The target is an R3H domain-containing protein from the Parcubacteria group.

Target sequence: MTDTQKVKKIIEEMLKIMNVPFDGVDINEGDEVSSTKFVIKTNDSAILIGTKGAHLLAFNHVVKKMAGKGKEEDGEATRFFVDVNNYQEKLEEELKNKAKIMCERARSFKVDIELEPMSSYERMIVHAALQNIPDIKTESKGEGRYRRVVIKYVESKESI

Starting binder sequence: GTEEIIEKAQDFFEEMNPDMSDEDLKKKGEIAKEELEKEIKKMKEGDPYRPDLIVLLKMVEILLDYLQ

The predicted pose of the binder on its target:
């Protein structure tokens, strides 16, 4: 059984134990830079997602533990994620788009902009989305649940 | 209350990381399971949060069975 088929089997067995009907688990295999994505197709997505995606987050942690045996090969244990009807992908795209809009405001008005508090995962998405934009730096500020990204305007100039 | 128990269970899953020993994970998981079971037992069958707690409980049970 291949590694991706092993993970798919784990997902399917969990769904059966949890009594969640599903139409299938699609595999979008990753490469050297992108993670493999397992997409659960189901009409019962709400119970798997939970409020603010909390159940989907929990599901991912359990699958990753079972597939990776915890500390074994940390890279492999974190090189995939599980989604439901592309829910997480849609949320990430919405976050990226909001960050880009705020980034354009920071550039246009030449000011710093603080985003709303967000999780460490969400901060990673924002940092990655904005990392190659000219005149912009990003940093995390605050602590705990108040931690957020600050979009900093910095003028790019040739240095001598 | 019920929302508090849901948050505690979600926090358990968020605290999982590769550096946590299986023994510590099992110990914390057993606590989460007991708290979920106790809250579910108090709930009316029609409680809107009952399915949420049952799903979380099932995920904890799957994890604990794996860790044996």
């Amino acid at each position: 059984m291949t590694d991706t088929q092993k993970v798919k089997k784990i997902i399917e067995e969990m769904l059966k134990i949890m009594n969640v009907p599903f139409d299938g688990v699609d595999i979008n295999e990753g490469d050297e830079v992108s993670s493999t994505k397992f997409v659960i197709k189901t009409n019962d997505s709400a119970i798997l997602i939970g409020t603010k995606g909390a159940h989907l987050l929990a599901f991912n942690h359990v699958v990753k533990k079972m597939a990776g045996k915890g500390k074994e090969e940390d890279g492999e244990a974190t090189r995939f994620f599980v989604d439901v009807n592309n829910y997480q992908e849609k949320l990430e795209e919405e976050l990226k788009n909001k960050a880009k809009i705020m980034c354009e405001r920071a550039r246009s008005f030449k000011v710093d902009i603080e985003l709303e508090p967000m999780s460490s995962y969400e901060r990673m998405i924002v940092h990655a989305a904005l990392q190659n934009i000219p005149d912009i730096k990003t940093e995390s500020k605050g602590e705990g649940r108040y931690r957020r990204v600050v979009i900093k305007y910095v003028e790019s100039k040739e240095s001598i | 209350g019920t929302e508090e128990i849901i948050e505690k269970a979600q926090d358990f899953f968020e605290e999982m990381n590769p550096d946590m020993s299986d023994e510590d994970l099992k110990k914390k998981g057993e606590i989460a399971k007991e708290e979920l079971e106790k809250e579910i037992k108090k709930m009316k069958e029609g409680d809107p949060y009952r399915p949420d707690l049952i799903v979380l409980l099932k995920m904890v049970e799957i994890l604990l069975d794996y860790l044996q």

Every structure and binding outcome here comes from computation, and nothing has been measured.

## Step 1: Leu25

Q: Up, down or flat: where does mutating binder Leu25 to Phe send predicted binding?

A: Down, by a large margin. In the second helix, Phe25 rests against target Lys65 just as Leu did. Binder Phe13 and Asp52 gain backbone hydrogen bonds, but Ile62 loses target Met66 and Tyr66 loses target Lys65. The bulkier ring may disturb neighboring packing. The starting design remains the baseline.

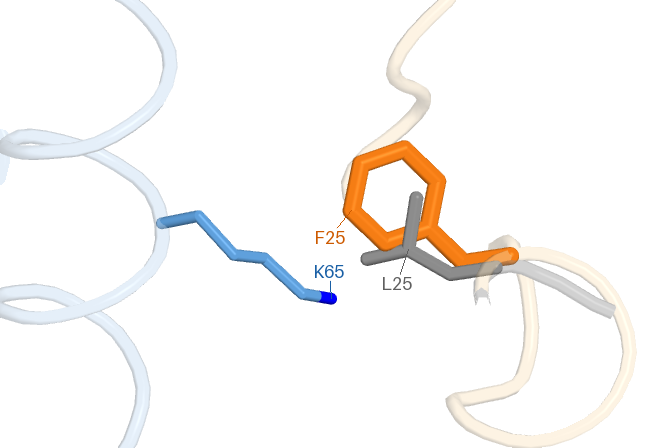
Leu25 to Phe beside target Lys65, with the old side chain gray, the new one orange and target residues blue. In every panel, a dashed line is a polar contact in that particular model; the text goes by what most predictions agree on, which may be fewer bonds.

## Step 2: Glu14 and Ile62

Q: Would Glu14 to Gln with Ile62 to Leu be predicted to bind any differently from the baseline?

A: Yes, more weakly. In the first helix, Gln14 keeps target Leu57 but lacks the charge. In the third, Leu62 still meets target Met14, Ile17 and Met18 but loses Met66. Leucine's different branching may suit this greasy patch less well, though either mutation could be responsible. Neither is kept.

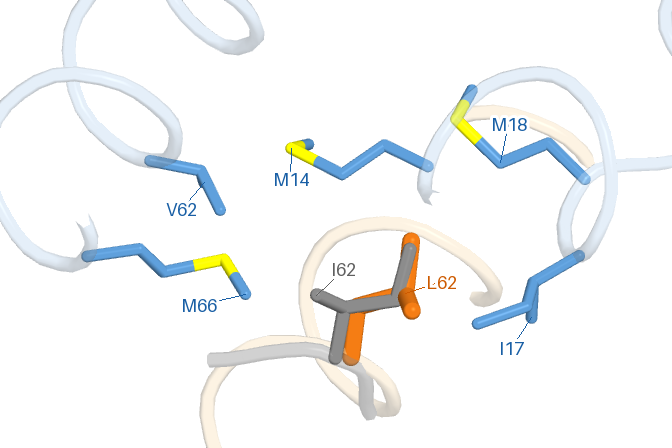
Ile62 to Leu among target Met14, Ile17, Met18, Val62 and Met66.

## Step 3: Val55

Q: Is Val55 to Met a predicted gain, a loss or neutral?

A: Neutral. Valine, in the third helix, touches target Ile47, and the longer methionine also reaches target Met18 and His55. There seems to be room for it, but extra contact brings no clear benefit. Val55 stays.

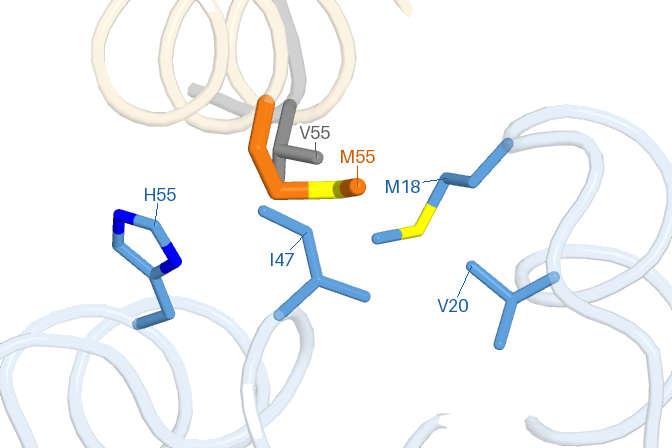
Val55 to Met with target Met18, Val20, Ile47 and His55.

## Step 4: Phe13 and Asp19

Q: Choose a label for the predicted effect of Phe13 to Val with Asp19 to Asn: beneficial, detrimental or neutral.

A: Detrimental. Phe13, in the first helix, lies on target Ala58 and Val62. The shorter valine keeps Ala58 but trades Val62 for Leu57. Loop position 19 has no lasting target contact either way, so losing the ring is the likelier cause, though it is not isolated. Both are discarded.

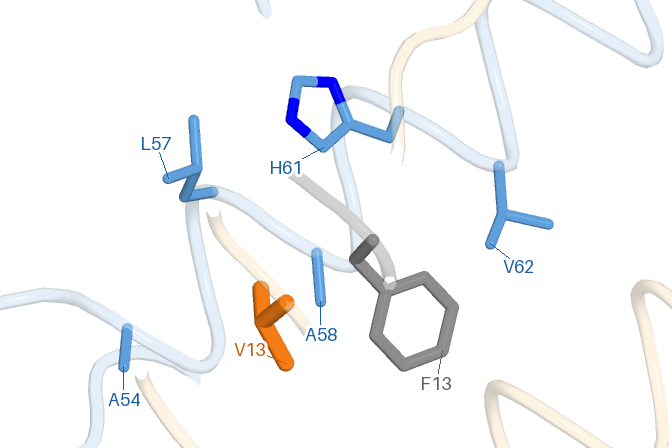
Phe13 to Val near target Ala54, Leu57, Ala58, His61 and Val62.

## Step 5: Pro18

Q: Assume Pro18 to Tyr is introduced. Is binding predicted to drop?

A: No, it is predicted to stay level. This loop proline only grazes target Gly70 and Lys71, and tyrosine finds no steady partner. There seems to be little to lose here, and the baseline is unchanged.

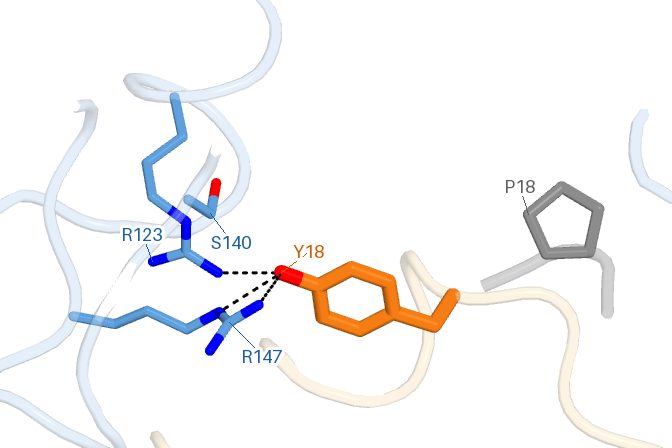
Pro18 to Tyr, with the old binder overlaid on the new pose and target Arg123, Ser140 and Arg147 drawn.

## Step 6: Met59

Q: What does Met59 to Phe do to predicted binding?

A: It weakens it. From the third helix, methionine nestles among target Met18, His55, Ala58 and Phe59. The ring keeps these and adds target Met14, but binder Ile62 loses target Met18 and Met66, and Leu63 loses target Lys65. A rigid ring may fill the site at its neighbors' expense. Met59 stays.

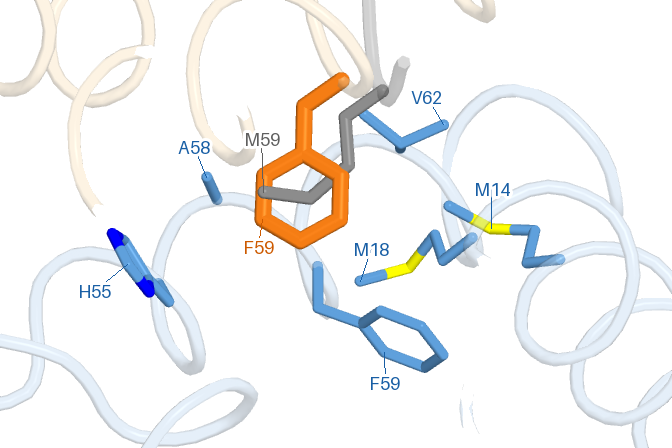
Met59 to Phe among target Met14, Met18, His55, Ala58, Phe59 and Val62.

## Step 7: Leu56

Q: Does predicted binding go up, go down or stay flat with Leu56 to Phe?

A: Up. Leucine, in the third helix, touches only target His55, while phenylalanine also covers Ala54 and Ala58. Those small alanines plausibly leave space for a broad, flat ring. Binder Phe13 and Asp52 gain backbone hydrogen bonds to target His61 and His55 respectively, but these also appear in step 1, so the new packing is the likelier explanation. This becomes the baseline.

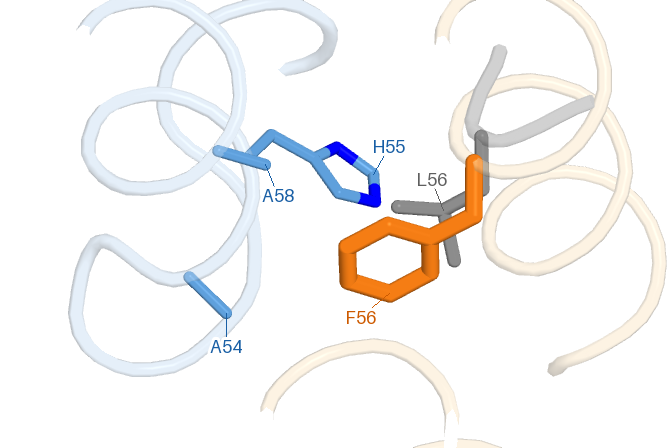
Leu56 to Phe against target Ala54, His55 and Ala58.

## Step 8: Phe13 and Glu14

Q: Would Phe13 to Tyr with Glu14 to Asp change predicted binding from the baseline?

A: Yes, the pair is expected to bind far more weakly. Tyr13 still lies on target Ala58, His61 and Val62, but its backbone hydrogen bond to His61 is gone. The shorter Asp14 leaves target Leu57 and hydrogen bonds to His61 instead. That polar contact may be a poor exchange for packing, although the two effects are entangled. Neither is kept.

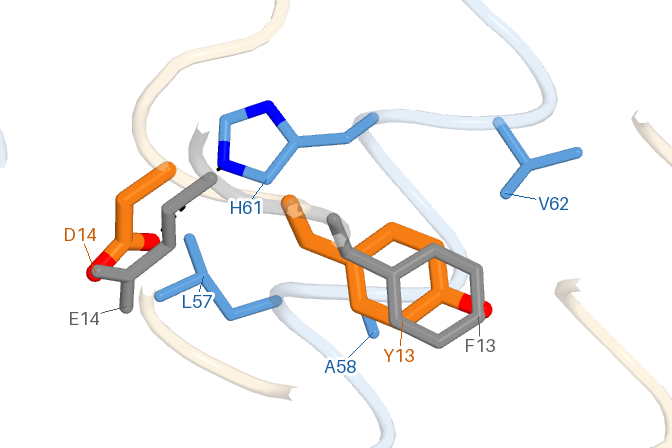
Phe13 to Tyr and Glu14 to Asp with target Leu57, Ala58, His61 and Val62.

## Step 9: Asp52 and Lys58

Q: Label Asp52 to Pro with Lys58 to Ile as a predicted gain, loss or neutral change.

A: Loss, and a large one. Both sit in the third helix. Asp52 packs against target His55 and has a backbone hydrogen bond to it, whereas proline only brushes it. Lys58 hydrogen bonds to the backbone of target Met18, which isoleucine's side chain cannot do. The binder shifts, and its Ile62 also loses Met18. These polar contacts may help seat the helix, and both original residues stay.

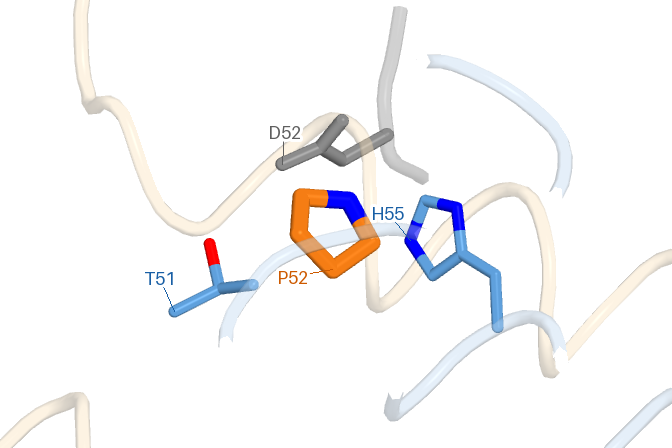
Asp52 to Pro near target Thr51 and His55.

## Step 10: Phe13

Q: Is Phe13 to Tyr alone predicted to be beneficial, detrimental or neutral?

A: Detrimental. Tyrosine keeps target Ala58, Val62 and the backbone hydrogen bond to His61, but no longer packs against His61. Its hydroxyl may sit poorly on this largely nonpolar surface. The drop is smaller than in step 8, suggesting that Asp14 adds a cost there. Phe13 stays.

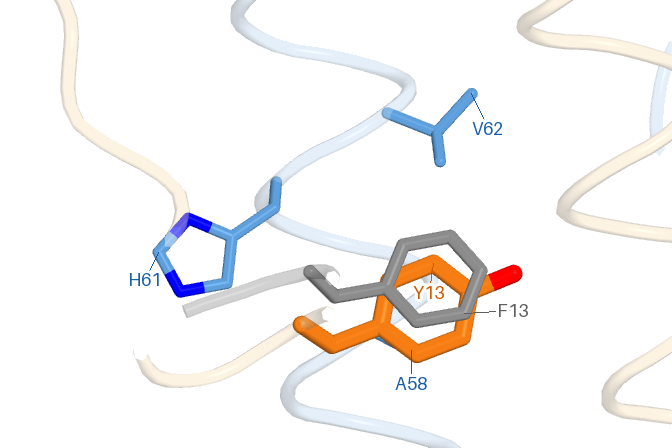
Phe13 to Tyr beside target Ala58, His61 and Val62.

## Step 11: Glu35 and Met59

Q: Suppose Glu35 to Ala and Met59 to Leu are made together. Is binding predicted to drop?

A: No, it is predicted to rise. Position 35, in the second helix, has no steady target contact. Leu59 keeps target Met18, Ala58 and Phe59 and releases His55. Binder Leu63 gains target Val62 and Lys65, while Ile62 loses target Met66. Compact leucine may let the helix settle better, and alanine favors helices, but neither can take sole credit. Both join the baseline.

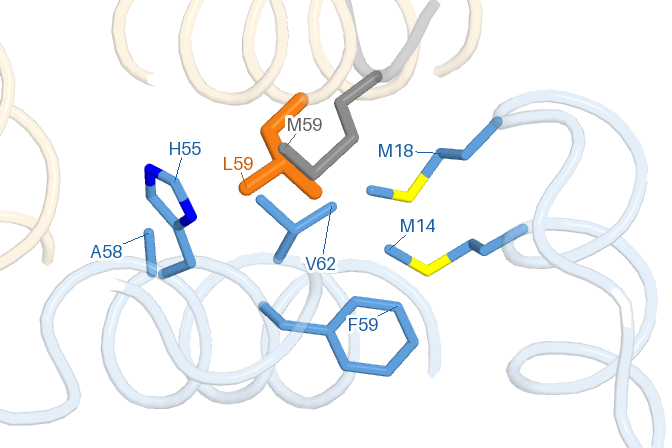
Met59 to Leu among target Met14, Met18, His55, Ala58, Phe59 and Val62.

## Step 12: Pro51 and Val60

Q: What do Pro51 to Thr and Val60 to Ala do to predicted binding?

A: Nothing notable. In the third helix, Thr51 leans on target Ile47, which proline only skims, and position 60 has no lasting target contact in either form. Binder Ile62 regains target Met66 while Phe13 loses its packing on target His61, changes that may offset each other. The baseline stands.

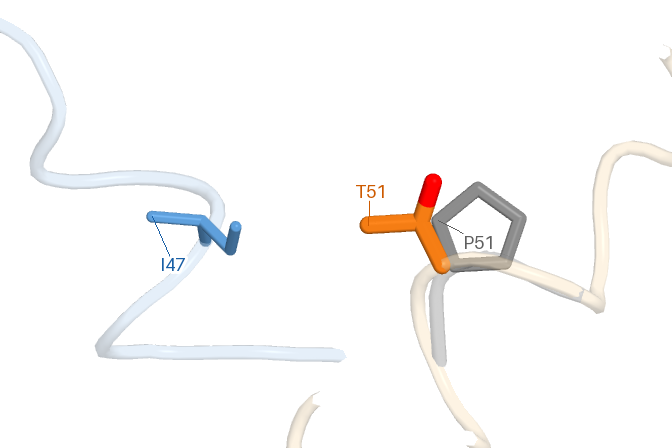
Pro51 to Thr next to target Ile47.

## Step 13: Gln10

Q: Up, down or flat: what is the prediction for binding with Gln10 to Ala?

A: Flat. Glutamine, in the first helix, touches target Ala54, and alanine gives up that contact. It probably contributes little, though binder Ile62 and Tyr66 pick up packing that could mask a small cost. Gln10 stays.

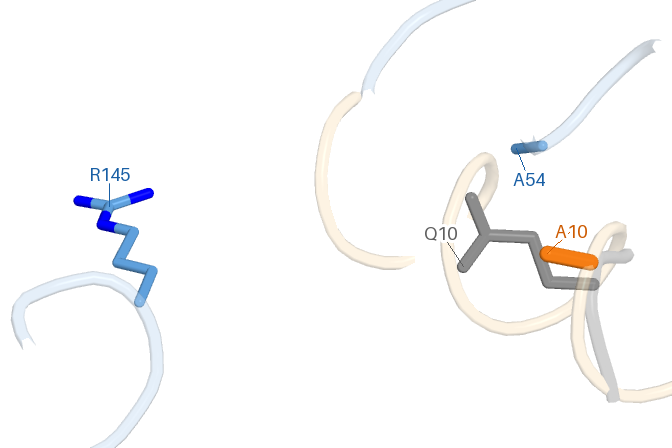
Gln10 to Ala with target Ala54 and Arg145.

## Step 14: Glu7 and Ile62

Q: Would Glu7 to Lys with Ile62 to Trp be expected to bind any differently from the baseline?

A: Yes, far more weakly, and the binder cannot be placed reliably, so its new contacts are unknown. In the baseline, Glu7 in the first helix has no steady target partner, while Ile62 fits against target Met14, Ile17 and Met18. Tryptophan may be too large there, but the charge reversal could also matter. Both are discarded.

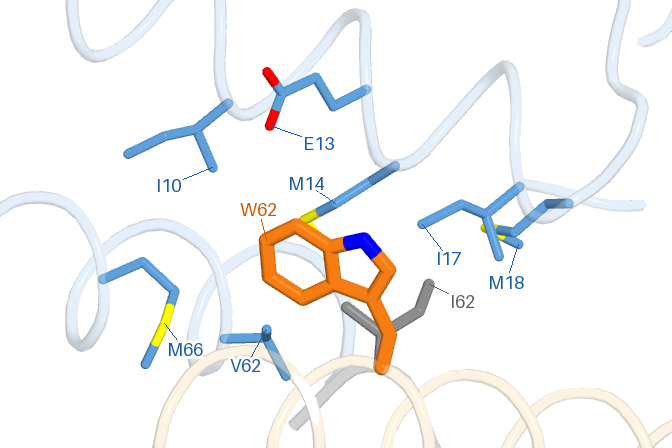
Ile62 to Trp with target Ile10, Glu13, Met14, Ile17, Met18, Val62 and Met66.

## Step 15: Asp19

Q: Gain, loss or neutral: which describes predicted binding for Asp19 to Ser?

A: Neutral. Neither side chain holds on to the target from this loop, so the charge appears dispensable. This fits the suspicion that Val13 drives the loss in step 4. Asp19 stays.

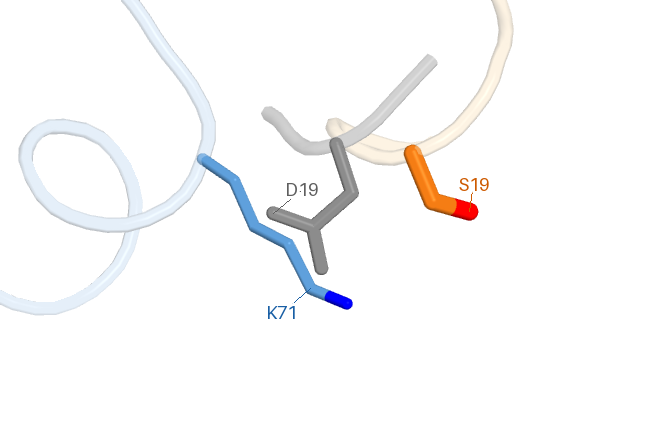
Asp19 to Ser with target Lys71.

## Step 16: Asp52

Q: Pick a predicted effect for Asp52 to Glu: beneficial, detrimental or neutral.

A: Neutral. Glutamate preserves both the packing and the backbone hydrogen bond with target His55, and adds a hydrogen bond to target Thr51. Meanwhile, binder Phe13 loses its packing on target His61. A new hydrogen bond need not help, since it competes with water. Asp52 stays.

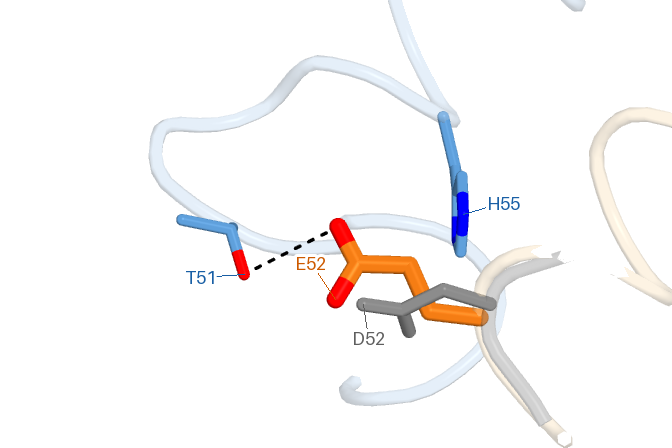
Asp52 to Glu beside target Thr51 and His55.

## Step 17: Tyr66

Q: If Tyr66 to Phe is introduced, is binding predicted to drop?

A: No, it should hold level according to the prediction. Near the end of the third helix, tyrosine lies on target Met66 and Lys69. Phenylalanine keeps Met66 and trades Lys69 for Lys65. The hydroxyl seems unnecessary, and the baseline is unchanged.

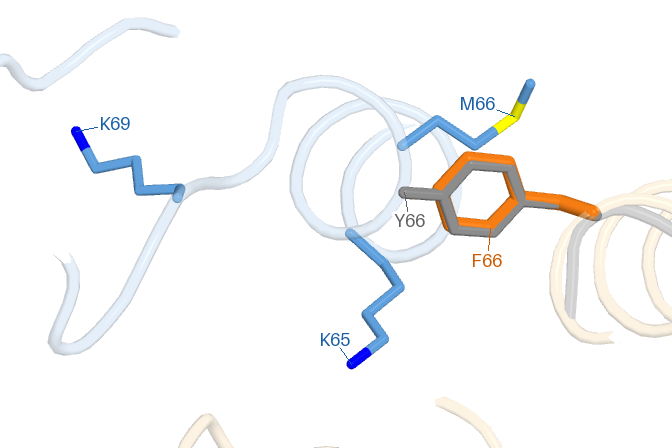
Tyr66 to Phe with target Lys65, Met66 and Lys69.

## Step 18: Asp52 and Lys58

Q: What does Asp52 to Pro with Lys58 to Ile do to predicted binding on the current baseline?

A: It weakens it, though less severely than in step 9. Pro52 keeps the backbone hydrogen bond to target His55 but loses the packing. Ile58 touches target Met18 without the hydrogen bond, and binder Ile62 again loses Met18. The repeat argues against the pair without showing which mutation costs more. Neither is kept.

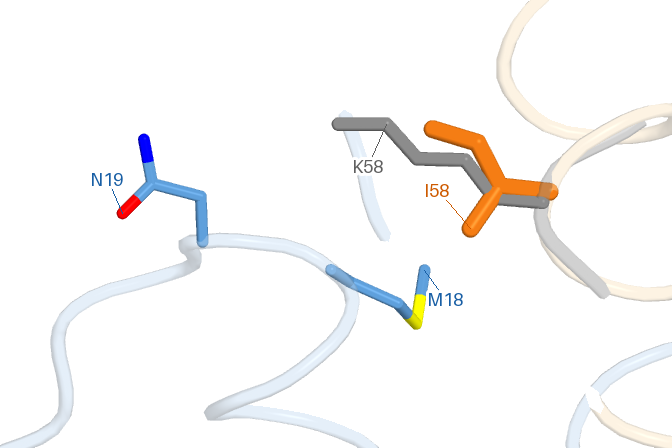
Lys58 to Ile beside target Met18 and Asn19.

## Step 19: Phe13

Q: Does Phe13 to His move predicted binding up or down, or leave it flat?

A: Down, sharply. Histidine keeps target Ala58 and the backbone hydrogen bond to His61, but stops packing against His61 and Val62. Binder Leu63 also loses target Val62. A smaller, more polar ring probably covers this patch poorly. Phe13 stays.

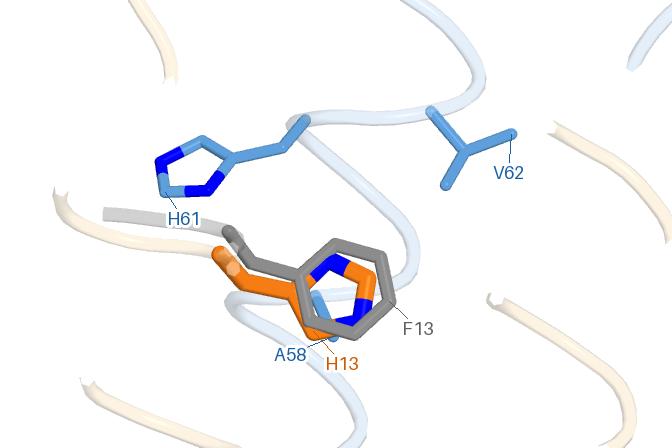
Phe13 to His with target Ala58, His61 and Val62.

## The best design

The best design comes from step 11. It carries Glu35 to Ala, Leu56 to Phe and Met59 to Leu, has a confidently modelled interface, and is predicted to bind more strongly than the starting design.

Final binder sequence: GTEEIIEKAQDFFEEMNPDMSDEDLKKKGEIAKEALEKEIKKMKEGDPYRPDLIVFLKLVEILLDYLQ

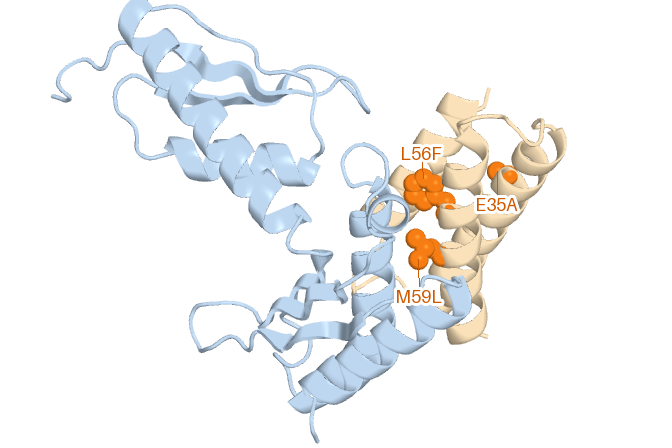
The whole final complex, with the target pale blue, the binder pale orange and side chains that differ from the start as orange spheres.

## What this target wants

The predictions favor nonpolar side chains of well-matched size against the target helix running from Ala54 to Met66 and the neighboring Met14, Ile17 and Met18. On the binder, they favor phenylalanine at 56, over the target's alanines, and at 13, where tyrosine and histidine both do worse. They favor aliphatic residues elsewhere in the interface: leucine at 25, isoleucine at 62, and leucine at 59 alongside Ala35. The favored polar residues are Asp or Glu at 52, facing target His55, Lys58 for its hydrogen bond to the target Met18 backbone, and Glu14 against target Leu57. Binder Asp22 forms a salt bridge with target Lys65 but is untested.

Binder positions 10, 18, 19, 51, 55, 60 and 66 tolerate the changes tried in the neutral steps, without predicted gain. The predictions argue against phenylalanine at 25 or 59 and against Pro52 with Ile58. They also disfavor Val13, Gln14, Asp14, Leu62 and Trp62, though each of these appears only with a second mutation.